Nanobody variants against a tick lipocalin

Target, a lipocalin from Rhipicephalinae ticks: MLPKVAFKVLLYVGCFTVLKGNCLSCGRRAYSIKKFFSTTEPIWTYTTSGRTNIRCLVDQVNVMEKSSVIFTRSCYNRQYKVARIFHGTFDHFRKKHMDVKPEGRGIKFQEDLLYISEDNSCAVILVTTKVCAKRLTYDLRIRNSHIKHRPHPKCVHEYEKYERYGKVLYDPSCQNILARKGMARLYEPENSRCQNRTN

Starting nanobody, numbered sequentially along the chain: QVQLVESGGGLVQPGGSLRLSCAASGSTGRILSMGWYRQAPGEQRESVASMLINGLIAYADSVKGRFTISRDNAKNTVALQMNSLKPEDTAVYYCHAFVYRPGGVRDYWGQGTQVTVSS

Here is the predicted structure of the unmutated complex.
Amino acid sequence: MLPKVAFKVLLYVGCFTVLKGNCLSCGRRAYSIKKFFSTTEPIWTYTTSGRTNIRCLVDQVNVMEKSSVIFTRSCYNRQYKVARIFHGTFDHFRKKHMDVKPEGRGIKFQEDLLYISEDNSCAVILVTTKVCAKRLTYDLRIRNSHIKHRPHPKCVHEYEKYERYGKVLYDPSCQNILARKGMARLYEPENSRCQNRTN
Amino acid sequence: QVQLVESGGGLVQPGGSLRLSCAASGSTGRILSMGWYRQAPGEQRESVASMLINGLIAYADSVKGRFTISRDNAKNTVALQMNSLKPEDTAVYYCHAFVYRPGGVRDYWGQGTQVTVSS
């Protein structure tokens, strides 16, 4: 039998130091809003903290580039489809941050990633708009491949840190918005209108 | 470089009709949307009608049911048929295109055409 002294010293010092460093590195993910939008899947806003009559809010990426994304945002507002094309610009240093403007002219807003799941299937997004006043909404967003299940428990937990009584915008009938062509109304960002408050 | 040229504006009575046309010329790239904005005196420019990717058409609430956007694929033109015109439709109407090329997107605007609805 080999001496017990060499076995004891060799195993504890080397193994614990390496595992400790690797666990810290493995346990820290770089959160990137670009990573969440880097998909060909529709992205649903499952729950929002905004006051709204909309349903079936979905983003479909048209073009993904190194520093930007072009996507179509669609929903049902009461009885009619609403859609618009948006240009999101990723910040070089703030990887969680995206500046968003509509095509042409319209209200600009910001989206900030607060959480993304390990498989990138769901995220918690802060939406900031400044029209009449700065307004914040918290969205739980889910990629289409994971929308048929209940939301991933950890994403729900992270969302509930910001909003406990968010409105659910998705139901299975929402899939129909993806296949339909035809007429829509122009989408405006949630909390982007001053007209109901100033008129 | 894309150039947009509008035509068809003018003066009409309430309840009248006008047809605006916009022709795109130059190196167009991929047009993601093409449509119309308007600006009344003292107001911000607002979207009126757009033809989006895959043929989805979007209208502002104030014009839905009265205005119809269409496209002539052979001439790379978009038209706006404006029916049942109201005094509040009085504005300068701008053609707009949102164009993708590898490396970026860009908005292109026409010079504008005046539409005046008054009795």

None of these binders has been made or tested, so every structure and outcome is a computed prediction.

1. In CDR3, the binder's Y100 packs against target V63 and E65 and hydrogen-bonds to E65. What does Y to S at position 100 do? Result: The variant ranks about level with the starting design, which remains the running best. Serine only grazes E65, so the tyrosine's contacts seem dispensable.

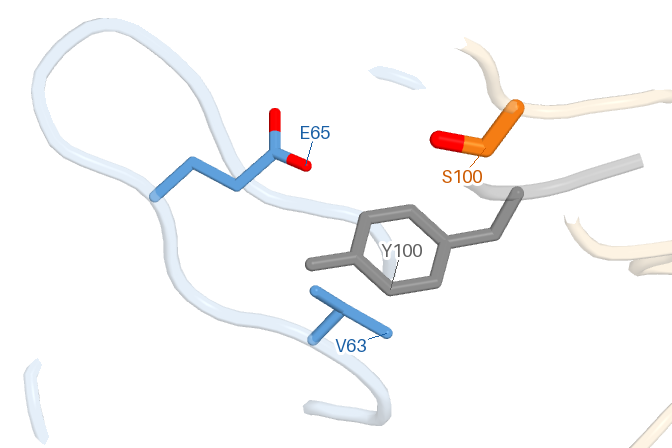
Y to S at position 100 beside target V63 and E65, with the old side chain gray, the new one orange and target residues blue. The close-ups each come from a single predicted structure, whose polar contacts are dashed; a bond that most other predictions lack is treated as absent in the text.

2. Binder L52 lies against target A83 and I85, N54 grazes K181, L56 touches K81, G182 and A184, and V105 meets I70 and H87. What follows from L to Y at position 52, N to H at 54, L to I at 56 and V to I at 105? Result: Predicted affinity falls sharply, and the edits are dropped. No reliable binding arrangement emerges. Tyrosine may crowd the surface around target I85, but no edit is isolated.

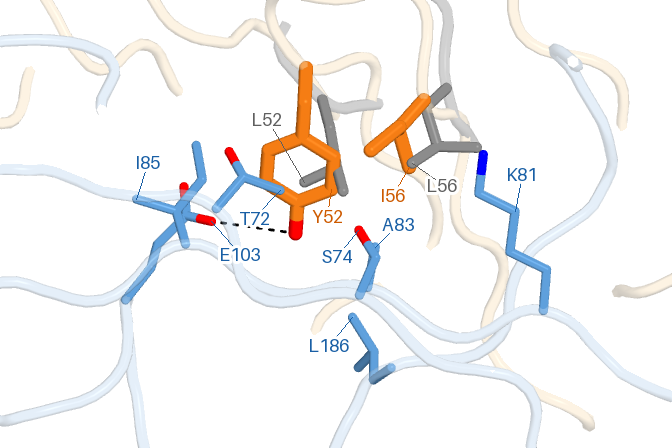
L to I at position 56 and L to Y at 52, near target K81, A83 and I85.

3. The binder still has Y100 against target V63 and E65. How does Y to W at position 100 fare? Result: This is a better predicted binder and becomes the running best. Tryptophan keeps the packing and the hydrogen bond, while binder L52 gains contact with target R84. The larger ring may cover the patch better, though with serine matching tyrosine, size alone is no explanation.

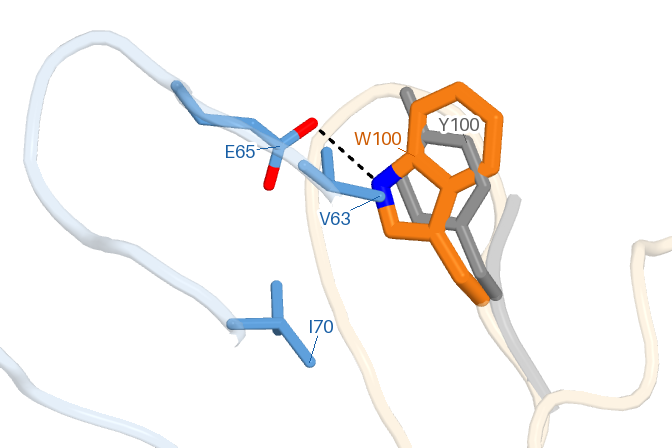
Y to W at position 100, with target V63, E65 and I70.

4. Binder R30 brushes target N62, and L32 rests on I70. Binder Y59 packs on target M183 and pairs its backbone with A184 and L186, while H96 touches E103 and G104, hydrogen-bonding to the latter's backbone. What comes of R to S at position 30, L to F at 32, Y to E at 59 and H to L at 96? Result: The variant ranks far lower and is set aside. Its placement on the target is uncertain. Losing the rings at 59 and 96 is one possible cause.

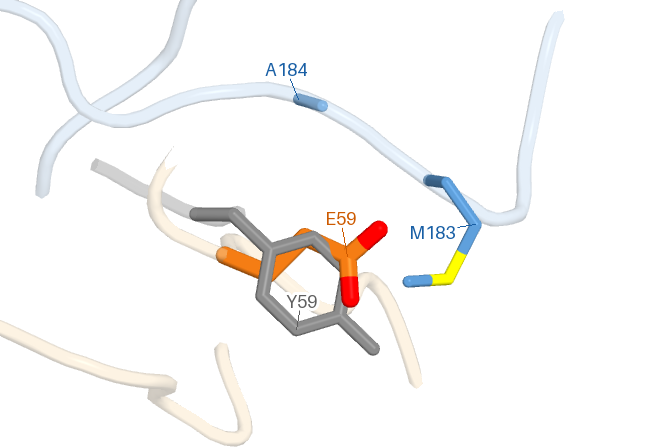
Y to E at position 59, beside target M183 and A184.

5. Binder G55 has no lasting target contact, and A58 sits against target A184 and L186. Binder D107 forms a salt bridge with target K101 and a hydrogen bond to the G104 backbone. What is the effect of G to N at position 55, A to T at 58 and D to P at 107? Result: The edits are predicted to destabilize the complex greatly and are discarded. No dependable structure results. Proline removes a charge and constrains CDR3, and threonine puts a hydroxyl by a nonpolar patch, so either could contribute.

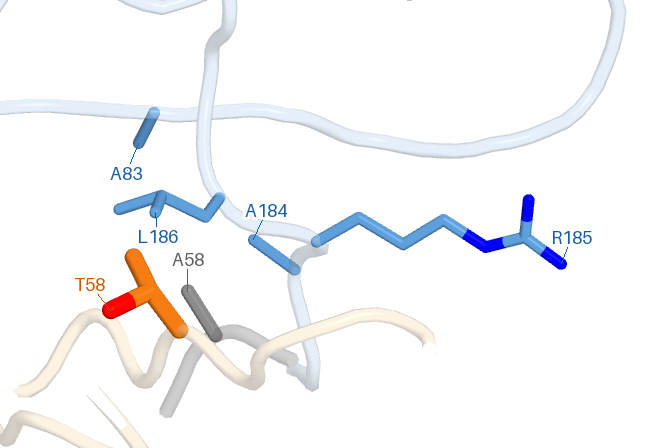
A to T at position 58, among target A83, A184, R185 and L186.

6. Binder R30 skims target N62, A58 touches A184 and L186, and W100 meets V63 and E65. How does the design respond to R to L at position 30, A to V at 58 and W to Y at 100? Result: Predicted affinity rises, giving a new running best. Binder V58 extends its packing to target R185, L30 makes no steady contact, and Y100 keeps tryptophan's partners. Since tyrosine earlier ranked below tryptophan, the gain probably comes from 30 or 58, perhaps through valine's fuller nonpolar fit.

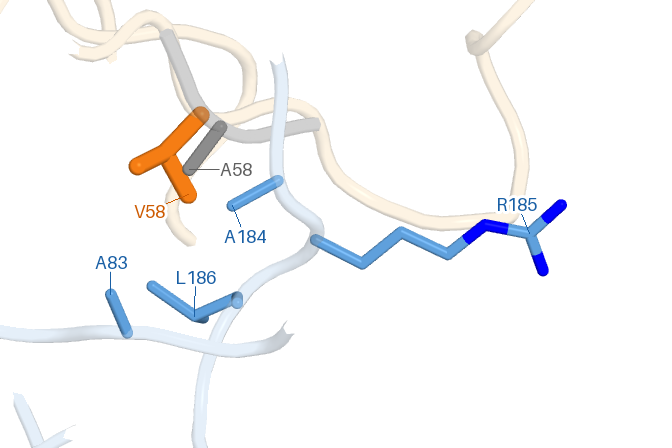
A to V at position 58, with target A83, A184, R185 and L186.

7. Binder N54 grazes target R180, V58 packs on A184, R185 and L186, V105 touches I70 and H87, and D107 bonds with K101 and G104. What happens with N to D at position 54, V to S at 58, V to I at 105 and D to S at 107? Result: This is a much poorer predicted binder, and the running best stands. The complex cannot be modelled with confidence. A hydroxyl at 58 again accompanies loss of the aspartate at 107, so their effects cannot be separated.

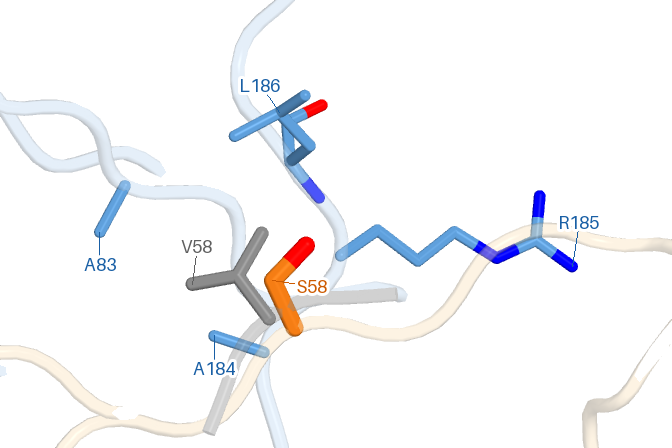
V to S at position 58, near target A83, A184, R185 and L186.

8. In CDR1, binder T28 makes no steady contact with the target. Does T to V at position 28 matter? Result: Predicted affinity is essentially unchanged, and the edit is not kept. Valine also stays clear of the target, which probably explains the indifference.

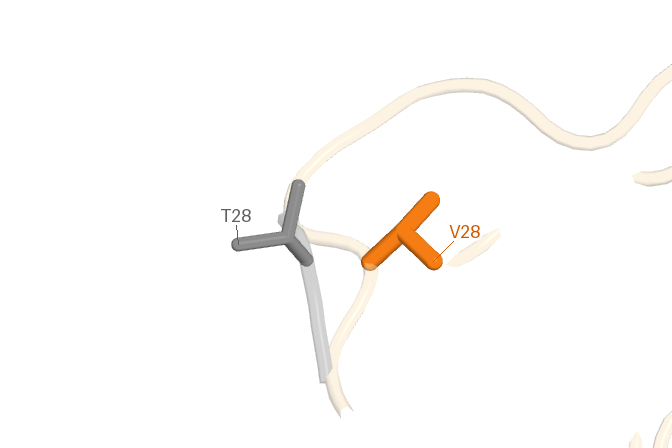
T to V at position 28, with no target residue close enough to draw.

9. Binder L56 lies against target K81, M183 and A184, and the I57 backbone hydrogen-bonds to the backbones of G182 and A184. Binder T28 and R106 lack steady contacts. What do T to V at position 28, L to W at 56, I to L at 57 and R to K at 106 do together? Result: The variant ranks higher and becomes the running best. Binder W56 spreads over target S74, K81, A83, I177, K181, G182 and A184, L57 keeps the backbone pairing, and N54 gains a hydrogen bond to T72. Binder V28 and K106 make no steady contact. The broad ring may help, but these contacts do not establish which edit is responsible.

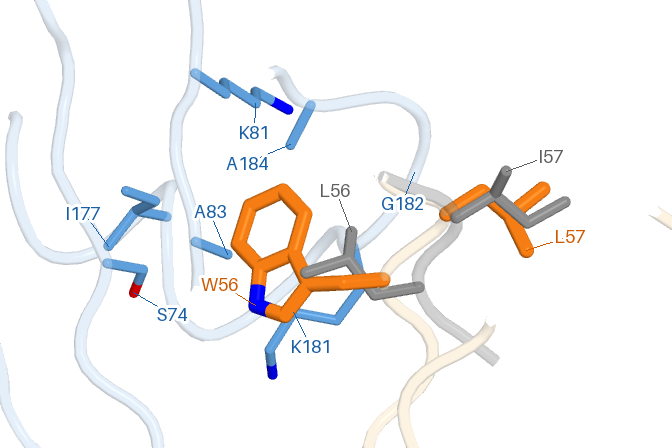
L to W at position 56 and I to L at 57, with target S74, K81, A83, I177, G182 and A184.

10. Binder L57 pairs its backbone with target G182 and A184, H96 packs on E103 and G104, and F98 on I85 and E103. How do L to Y at position 57, H to S at 96 and F to T at 98 fare? Result: Predicted affinity falls steeply, and none is retained. Binder Y57 preserves the pairing, but S96 loses steady contact and T98 only hydrogen-bonds to target E103. Removing both CDR3 rings probably leaves this patch poorly covered.

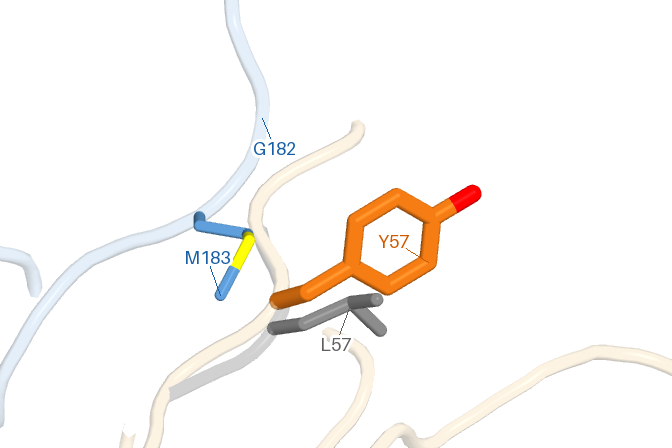
L to Y at position 57, next to target G182 and M183.

11. Binder W56 covers the patch around target K81 and A83, L57 and Y59 pair with the backbone at G182 and A184, Y59 also touches M183, and D107 hydrogen-bonds to G104. What follows from W to L at position 56, L to F at 57, Y to S at 59 and D to Q at 107? Result: The variant ranks far below the running best and is dropped. Binder L56 packs only on target K81, F57 takes over M183 from position 59 but loses the G182 bond, and Q107 has no steady partner. Several losses may add up.

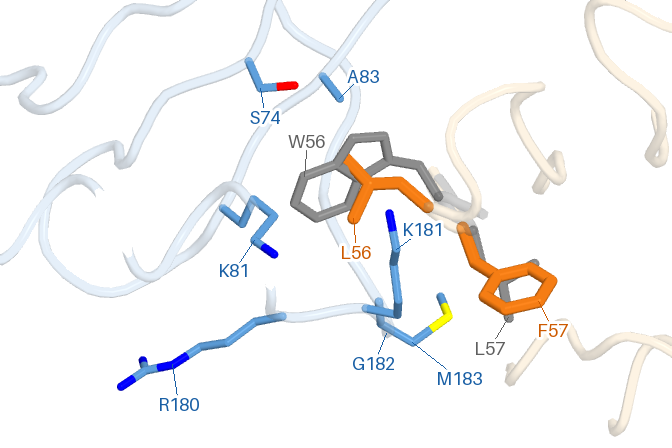
W to L at position 56 and L to F at 57, near target K81, A83, G182 and M183.

12. Binder W56 reaches from target S74 and K81 across to I177 and A184. What does W to D at position 56 do alone? Result: The variant ranks about the same, so tryptophan stays. Aspartate forms a salt bridge with target K81 and a hydrogen bond to the G182 backbone. These may offset the lost packing, or that packing may matter less than its extent suggests.

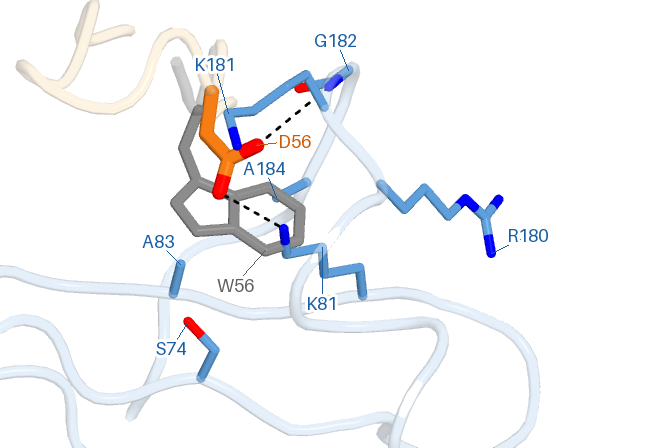
W to D at position 56, with target K81, A83, K181 and G182.

13. Binder S33 hydrogen-bonds to target E103, Y59 packs on M183 and pairs with the A184 backbone, and F98 touches I85 and E103. What comes of S to N at position 33, Y to D at 59 and F to R at 98? Result: The edits are predicted to destabilize the complex substantially and are not kept. Binder N33 keeps its bond, D59 adds a salt bridge to target R185, and R98 adds one to E103 but leaves I85. The charge pairs may be poor substitutes for aromatic rings.

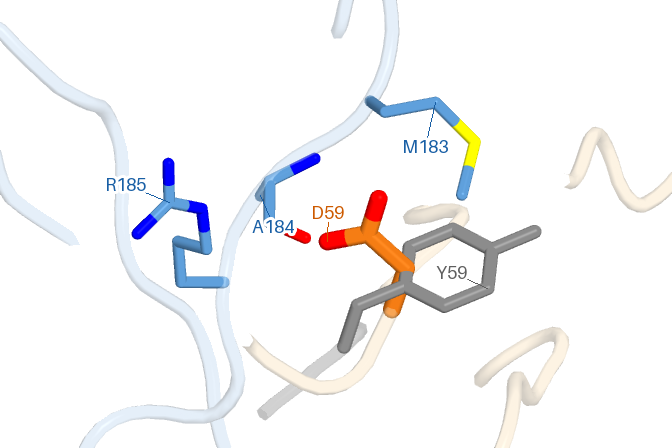
Y to D at position 59, beside target M183, A184 and R185.

14. Binder W56 spans the patch around target K81, binder G104 grazes target E65, and V105 rests on I70 and H87. What is the effect of W to L at position 56, G to R at 104 and V to A at 105? Result: Predicted affinity holds about steady, and the running best is retained. Binder L56 touches target K81 and A184, R104 still only grazes E65, and A105 keeps I70. Bulk at 56 and 105 appears optional, unless the edits offset each other.

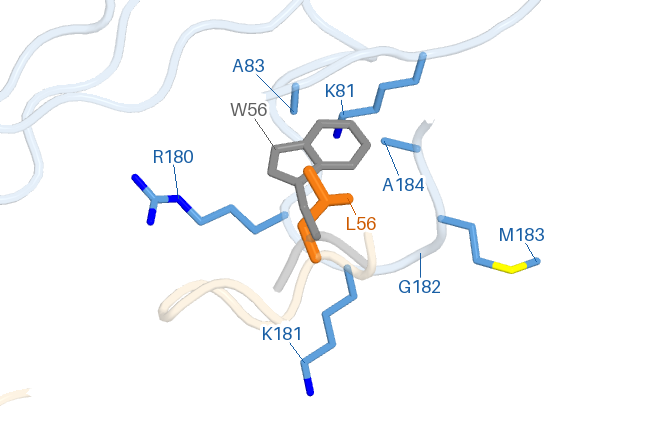
W to L at position 56, near target K81, A83, G182 and A184.

15. Binder N54 packs on and hydrogen-bonds to target T72, L57 pairs with the G182 and A184 backbones, and D107 bonds to G104. How do N to E at position 54, L to Y at 57 and D to H at 107 fare? Result: This is a poorer predicted binder and is set aside. Binder E54 gains hydrogen bonds to target Q60 and N62 and a salt bridge to K181, Y57 keeps the pairing, and H107 trades its hydrogen bond for packing on E103. The edits at 57 or 107 may outweigh the gains, but the contacts leave this unresolved.

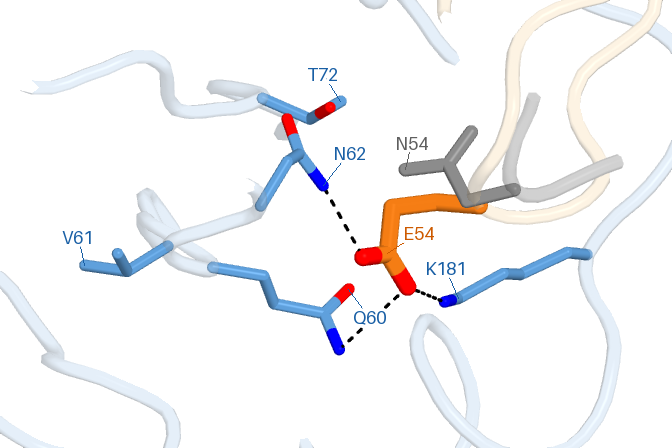
N to E at position 54, with target Q60, N62, T72 and K181.

The overall best is variant 9, which ranks far above the start and has a confidently predicted interface. It carries V28, L30, W56, L57, V58 and K106.

Final nanobody: QVQLVESGGGLVQPGGSLRLSCAASGSVGLILSMGWYRQAPGEQRESVASMLINGWLVYADSVKGRFTISRDNAKNTVALQMNSLKPEDTAVYYCHAFVYRPGGVKDYWGQGTQVTVSS

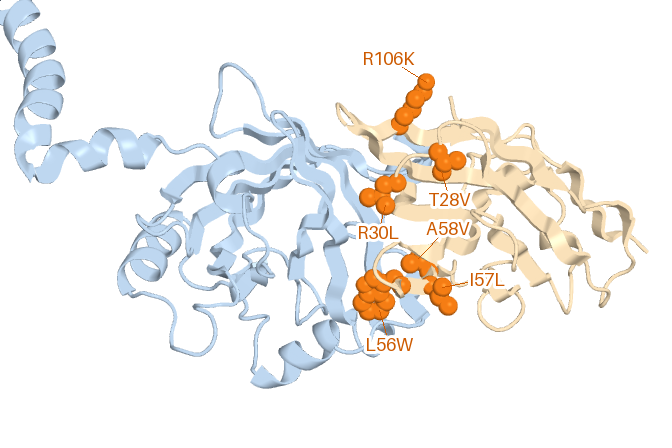
The whole final complex, with the target pale blue, the binder pale orange and side chains that differ from the start as orange spheres.

The predictions favor a binder that pairs the backbone of positions 57 and 59 with target G182 and A184. They favor an aliphatic residue at 57, valine at 58 against target R185 and L186, and tyrosine at 59 on M183. Around target I85, E103 and G104, they favor keeping the binder's L52, the rings of H96 and F98, and D107 as a hydrogen-bond acceptor. Binder S33, Y37 and W109 complete that patch, and D61 pairs with target R185.

Other positions are more forgiving: 56 accepts tryptophan, aspartate or leucine, and 100 accepts serine or tyrosine, with tryptophan ranking higher when tried alone. The predictions disfavor variants with a hydroxyl at 58, an aromatic ring at 57, isoleucine at 105, or replacements at 54, 59, 96, 98 or 107, even when new salt bridges form. All of those edits came in groups, so each warning is tentative.